Side-chain changes in a minibinder against an exonuclease domain-containing protein

The surface this binder covers is largely helical, with hydrophobic side chains set among aspartates, histidines and arginines. It belongs to an exonuclease domain-containing protein from Alphaproteobacteria. All structures and effects here come from comparing computer models of the interface, and none is measured.

Target sequence: MPFIAIDFEASCLPQYGRSFPIEVGIATDFGWSRSWLIKPHASWRDWQWSEEAETLHGISRERLAREGMDVAEVARHLRAAVGGYEVIADSYFDDEWSRVLFRAAGEPDHVAVRCLADLRAFHDIDPERLHRAMAEADMQRARRHRAEDDARWLARLLGELGLEGAMSTYAPPARSIWQGELISAP

Starting binder, 69 residues: SIFEKLKGLKGRVRSSVYKLVVVIEFVKKMKEKGIKLTEEEVKEFLKEEGIEVGPNDELAIKRTLEMIQ

The predicted pose of the binder on its target:
Amino acid sequence: MPFIAIDFEASCLPQYGRSFPIEVGIATDFGWSRSWLIKPHASWRDWQWSEEAETLHGISRERLAREGMDVAEVARHLRAAVGGYEVIADSYFDDEWSRVLFRAAGEPDHVAVRCLADLRAFHDIDPERLHRAMAEADMQRARRHRAEDDARWLARLLGELGLEGAMSTYAPPARSIWQGELISAP
Amino acid sequence: SIFEKLKGLKGRVRSSVYKLVVVIEFVKKMKEKGIKLTEEEVKEFLKEEGIEVGPNDELAIKRTLEMIQ
Repeated sequence: MPFIAIDFEASCLPQYGRSFPIEVGIATDFGWSRSWLIKPHASWRDWQWSEEAETLHGISRERLAREGMDVAEVARHLRAAVGGYEVIADSYFDDEWSRVLFRAAGEPDHVAVRCLADLRAFHDIDPERLHRAMAEADMQRARRHRAEDDARWLARLLGELGLEGAMSTYAPPARSIWQGELISAP
Repeated sequence: SIFEKLKGLKGRVRSSVYKLVVVIEFVKKMKEKGIKLTEEEVKEFLKEEGIEVGPNDELAIKRTLEMIQ
């Protein structure tokens, strides 16, 4: 099964309030990557904005308003770009941010994101091999706190581990971390 | 030990991945000893290692126990 890595930057960590996505990045293990800044949707106007998170990702509200892409357009691009790939993230938060994005875009379904923790093959890897793959991925990545760069790191890890051939095509979904009702935008 | 090697990557790799790998290796080690762990015992181990446990980590712990134990 081919895979694509995904990462989101968000307005805050979900434990601190209602969190919305501000940037999404995707990458393959053969060097292809894309990213989109997300113009905050009107339905998110009262959602949490963390200045601590902003310090880490470096993306201001003013930049999002000026340069961000409308949620409907981001959703369309993201769905087309992931195609038939299995979409993998390193946390459960990313599937929730995908749900938030696609709901604001008015879509009935979102791009489903599987967490690395749900991949059976990942749990079976020899610990020395896993340590080496993590070290190798870290050594070959320019550090940036942006969604595309973080997606490239994860894609490299998955590629070093050779997981695309051993991944299950089905896993039970994890429960929603937020469990809250999300407001769709027109 | 593998835990000592993993400590060398703390802060260099993404935190969620580091924590997940520490959990996996701990559960595997205890399984090799015939010891079954609860979610709370895994969280206690992480706290003893100076690792903060957030909501994502709690879900990852539960899943790891389901897959390995």

Each design changes the baseline, the best binder so far, and is compared with it.

The first design carries p.Arg14Pro, in the loop before helix 2, and is predicted to boost binding. Arginine forms salt bridges with target Asp7, Asp90 and Asp150 and lies against Trp153, whereas proline keeps only the tryptophan contact. Nearby, target His131 trades binder Lys5 for Ile2, Leu6 and Glu25. The contacts do not readily explain the gain, though burying a charge can cost more than its salt bridges repay. Pro14 joins the baseline.

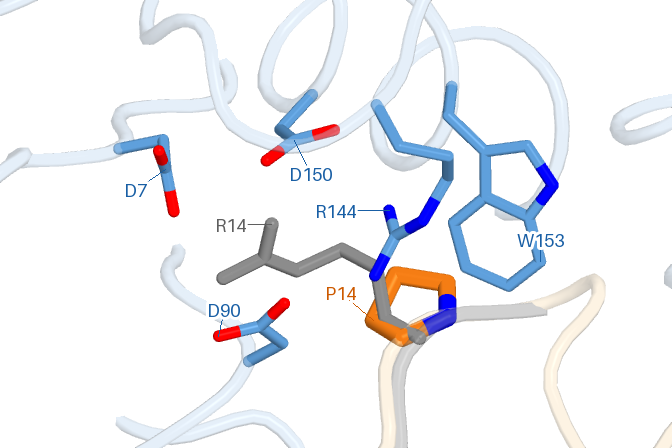
The p.Arg14Pro change, old side chain in gray and new in orange, with target Asp7, Asp90, Asp150 and Trp153 in blue. Dashes in these pictures mark polar contacts in a single prediction; the text goes by what most predictions agree on, which may be fewer bonds.

With p.Leu20Val, in helix 2, predicted affinity is lower. Leucine reaches target Leu116, Ala117 and Phe122, but the shorter valine meets only Ala117. This hydrophobic patch probably needs the longer side chain to cover it, so Leu20 stays.

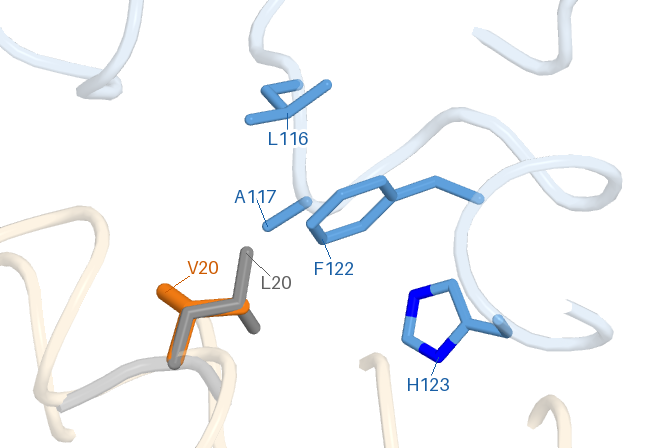
The p.Leu20Val change beside target Leu116, Ala117 and Phe122.

The loop change p.Arg12Tyr leaves predicted binding essentially unchanged. Tyrosine gives up the salt bridge to target Asp138 but retains a backbone hydrogen bond to Arg141. The charge pair seems dispensable, but with nothing gained the baseline keeps Arg12.

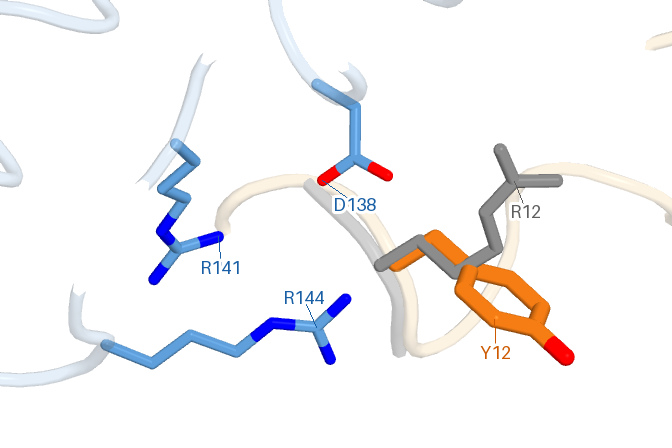
The p.Arg12Tyr change with target Asp138 and Arg141.

Combining p.Leu59Phe and p.Arg63Phe in helix 4 gives a far poorer predicted binder. Phe59 touches target Tyr92 and Ile177, as leucine does. Phe63 rests against target Ala117 and Asp118 but cannot replace arginine's salt bridge to that aspartate. Lost charge pairing or added bulk could be responsible, and neither change is kept.

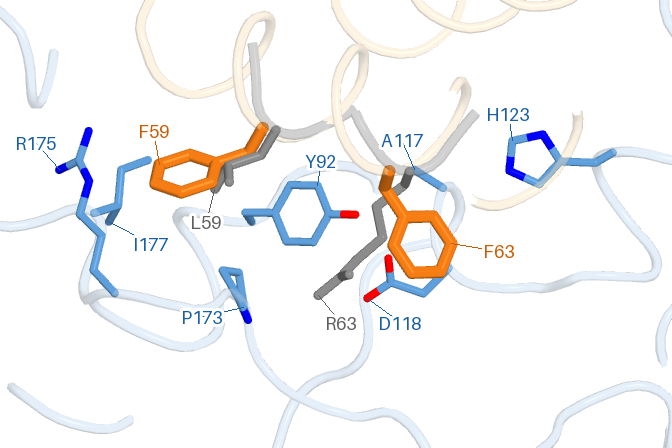
The p.Leu59Phe and p.Arg63Phe changes near target Tyr92, Ala117, Asp118 and Ile177.

Earlier in helix 4, p.Pro55Arg makes little difference to predicted affinity. Proline sits against target Gln15, while arginine only grazes Phe93. The position appears to contribute little, and Pro55 remains.

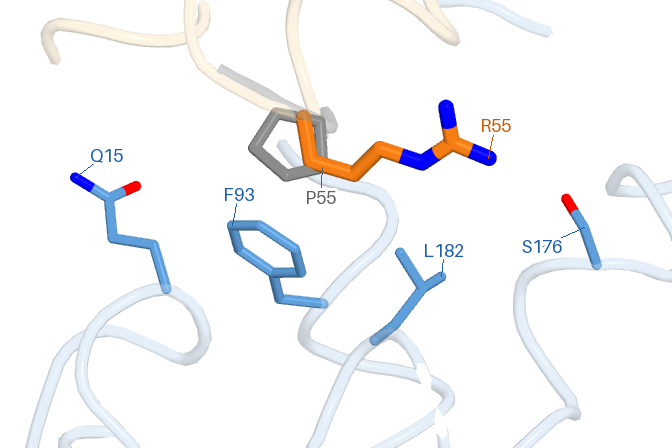
The p.Pro55Arg change with target Gln15 and Phe93.

One residue along, p.Asn56Ile is predicted to diminish binding. Asparagine fits against target Ser91 and Phe93 and hydrogen-bonds to the backbone of Tyr92. Isoleucine touches the target's own Pro14, along with Tyr92 and Phe93, but its side chain cannot form that bond. Nonpolar contact is apparently a poor substitute, so Asn56 is retained.

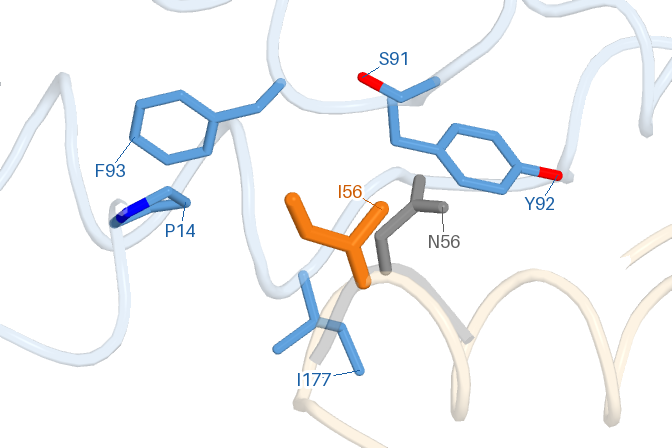
The p.Asn56Ile change among target Pro14, Ser91, Tyr92 and Phe93.

When p.Asn56Glu is paired with p.Met67Glu, near opposite ends of helix 4, predicted binding is greatly reduced. Glu56 keeps only target Phe93. Methionine lies along target Asp118, Leu119, Arg120 and His123, while Glu67 touches just the last two and loses a backbone hydrogen bond to Arg120. Both sites shed contacts, so neither can be blamed alone, and the baseline stands.

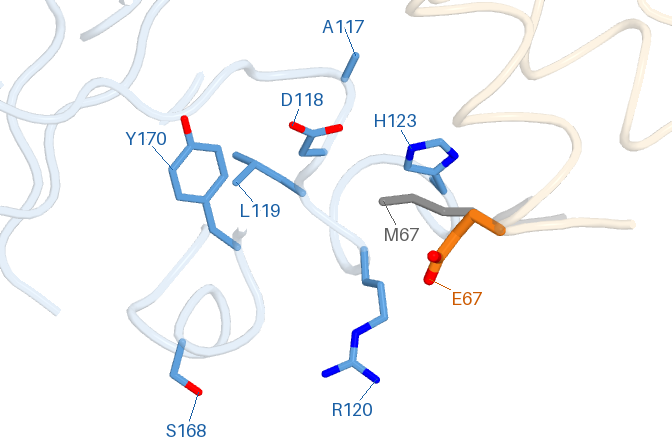
The p.Met67Glu change beside target Asp118, Leu119, Arg120 and His123.

A design with p.Met67Phe alone is a better predicted binder. The ring keeps target Asp118, Arg120 and His123 and adds Ala171, while giving up Leu119 and the backbone hydrogen bond. A flat, rigid side chain may suit the planar groups of arginine and histidine. Elsewhere, target His131 loses binder Glu25 and picks up Lys5 and Leu9. Phe67 is carried forward.

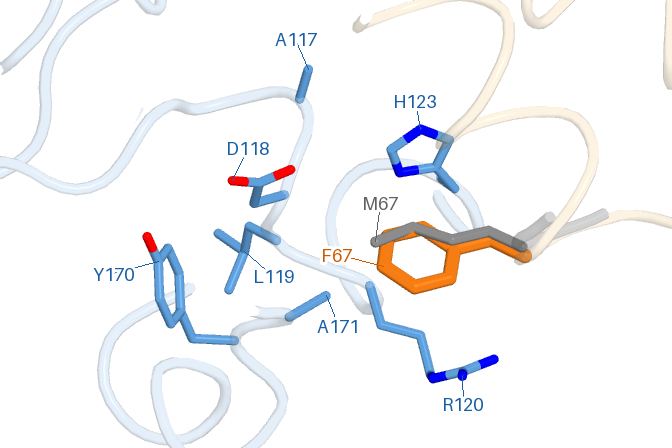
The p.Met67Phe change with target Asp118, Arg120, His123 and Ala171.

At the same position, p.Phe67Asp lowers predicted affinity. Aspartate gains a salt bridge to target Arg120 and a hydrogen bond to His123, but loses Asp118 and Ala171. Binder Thr64 also parts from target His123. Broad, uncharged coverage seems worth more here than new polar bonds, and Phe67 stays.

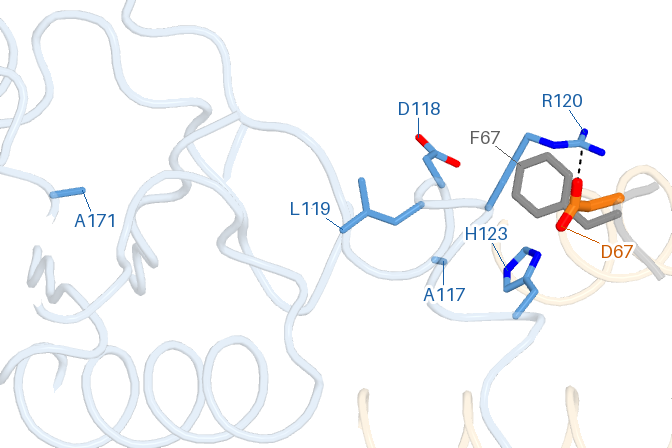
The p.Phe67Asp change near target Asp118, Arg120 and His123.

Back in the loop, p.Pro14Met yields about the same predicted affinity. Methionine loses proline's contact with target Trp153 and finds no lasting partner, and the binder shifts on the target. Since the two residues fare alike, the earlier gain may owe more to removing arginine than to adding proline. The baseline keeps Pro14.

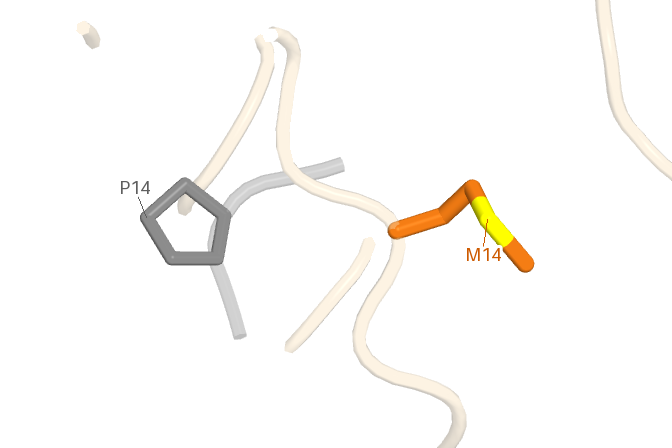
The p.Pro14Met change, with the previous binder overlaid on the new pose.

Predicted binding is reduced by p.Asn56Met in helix 4. Methionine reaches target Tyr92, Phe93 and Ile177, but like isoleucine and glutamate it loses both Ser91 and the hydrogen bond to the Tyr92 backbone. This pattern suggests that the site suits asparagine's small amide, which remains in place.

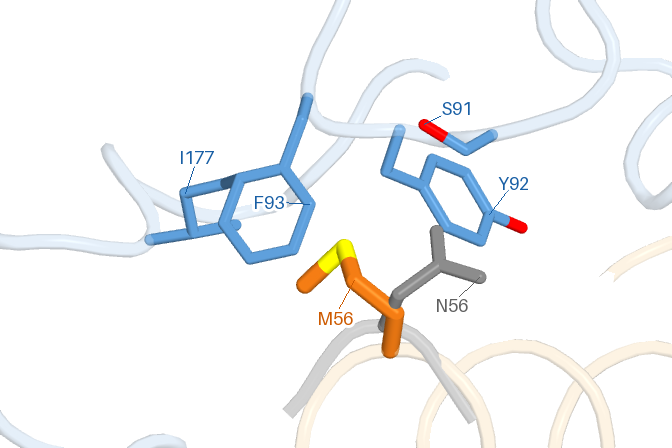
The p.Asn56Met change among target Ser91, Tyr92, Phe93 and Ile177.

Further along that helix, p.Arg63Leu produces a poorer predicted binder. Leucine still touches target Asp118 but offers it no opposite charge, and binder Ser16 loses a hydrogen bond to target Asp90. This single change points to a useful salt bridge, whose loss may also have hurt the Phe63 design. Arg63 is kept.

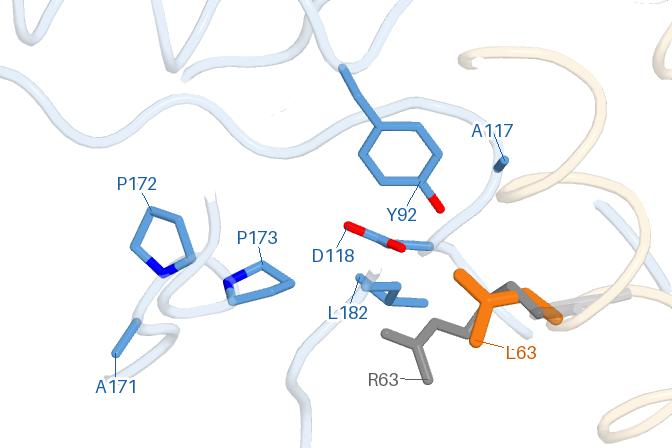
The p.Arg63Leu change with target Asp118, Ala171, Pro172 and Pro173.

Together, p.Val23Ser and p.Glu25Thr in helix 2 improve predicted binding. Neither valine nor serine at position 23 has a consistent target contact, and threonine meets target Pro127 as glutamate does. Binder Lys28, however, gains contact with Pro127 and a hydrogen bond to the backbone of target Asp124. The benefit may be indirect and cannot be assigned to either change alone. Both enter the baseline.

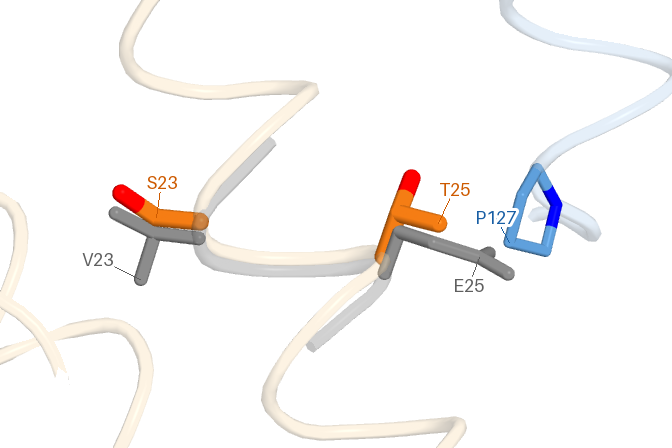
The p.Val23Ser and p.Glu25Thr changes with target Pro127.

With p.Leu59Ser and p.Glu66Gly in helix 4, predicted binding holds roughly steady. Leucine touches target Tyr92, Ile177 and Trp178, whereas serine keeps only Tyr92, and glycine loses glutamate's faint contact with Ile177. These contacts look dispensable, although the two changes could offset each other. Neither is adopted.

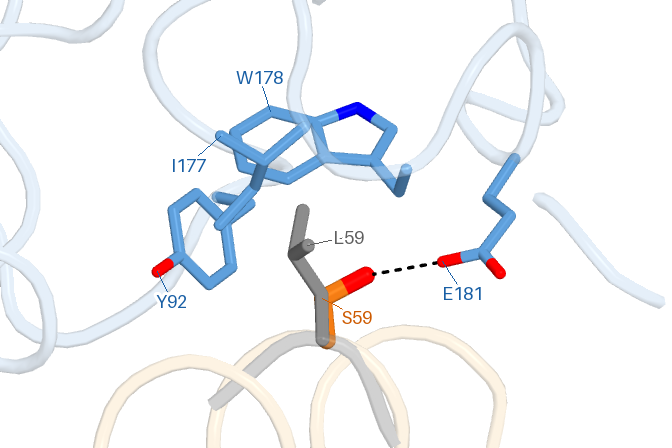
The p.Leu59Ser change beside target Tyr92, Ile177 and Trp178.

Pairing p.Ile24Trp in helix 2 with p.Phe67Arg in helix 4 is predicted to diminish binding sharply. Isoleucine sits on target Phe122 and His123, while tryptophan keeps His123 but leaves Phe122 for Ile125, Pro127 and Leu130. Binder Val21 loses Phe122 too. Arg67 abandons all of phenylalanine's partners for target Tyr170. Crowding at position 24 and repulsion from target Arg120 are both plausible causes, and the pair is set aside.

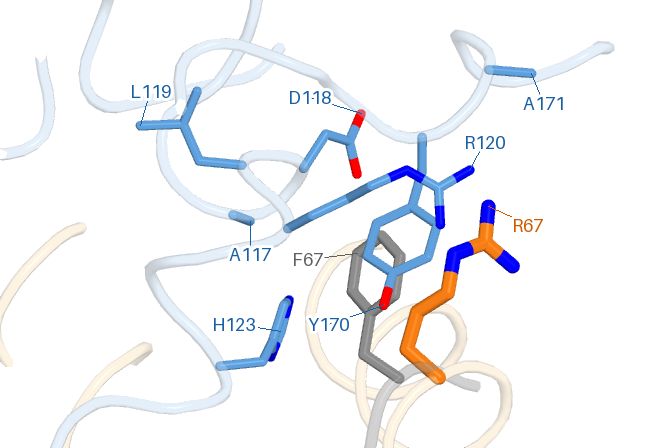
The p.Phe67Arg change near target Arg120, His123, Tyr170 and Ala171.

The best design overall carries p.Arg14Pro, p.Val23Ser, p.Glu25Thr and p.Met67Phe. Its predicted affinity is far higher than that of the starting binder, and its interface is modelled with confidence.

Final sequence: SIFEKLKGLKGRVPSSVYKLVVSITFVKKMKEKGIKLTEEEVKEFLKEEGIEVGPNDELAIKRTLEFIQ

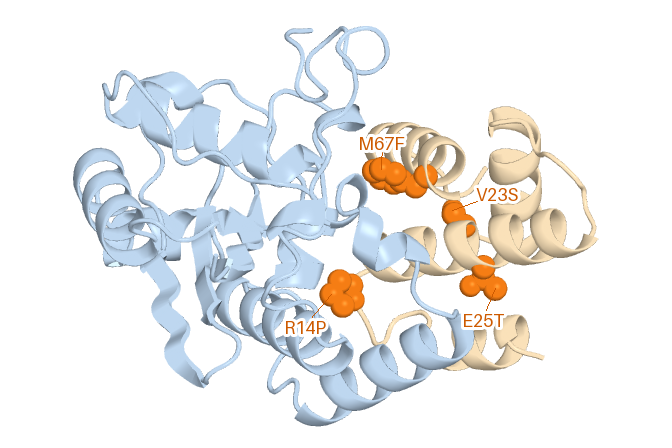
The final complex, with the target in pale blue, the binder in pale orange and side chains that differ from the start as orange spheres.

Against this target, the predictions favor a binder that holds on through helices 2 and 4. Position 20 needs a hydrophobic side chain with leucine's reach to cover target Leu116 and Phe122, and Ile24 lies alongside it. Position 56 prefers asparagine, bonded to the backbone of target Tyr92. Position 63 prefers arginine opposite target Asp118, and position 67 an aromatic ring against target Arg120 and His123. An uncharged residue at loop position 14 is also favored, as are Ser23 and Thr25 taken together. Positions 12, 55, 59 and 66 appear more tolerant, at least of the changes tried.

The models argue against shortening Leu20, replacing Asn56 or Arg63 with nonpolar residues, and placing a charge at position 67. Bulk at position 24 is suspect, though seen only alongside another change. Salt bridges are best judged site by site: the one at position 63 appears to help predicted binding, while positions 14 and 67 do better without theirs.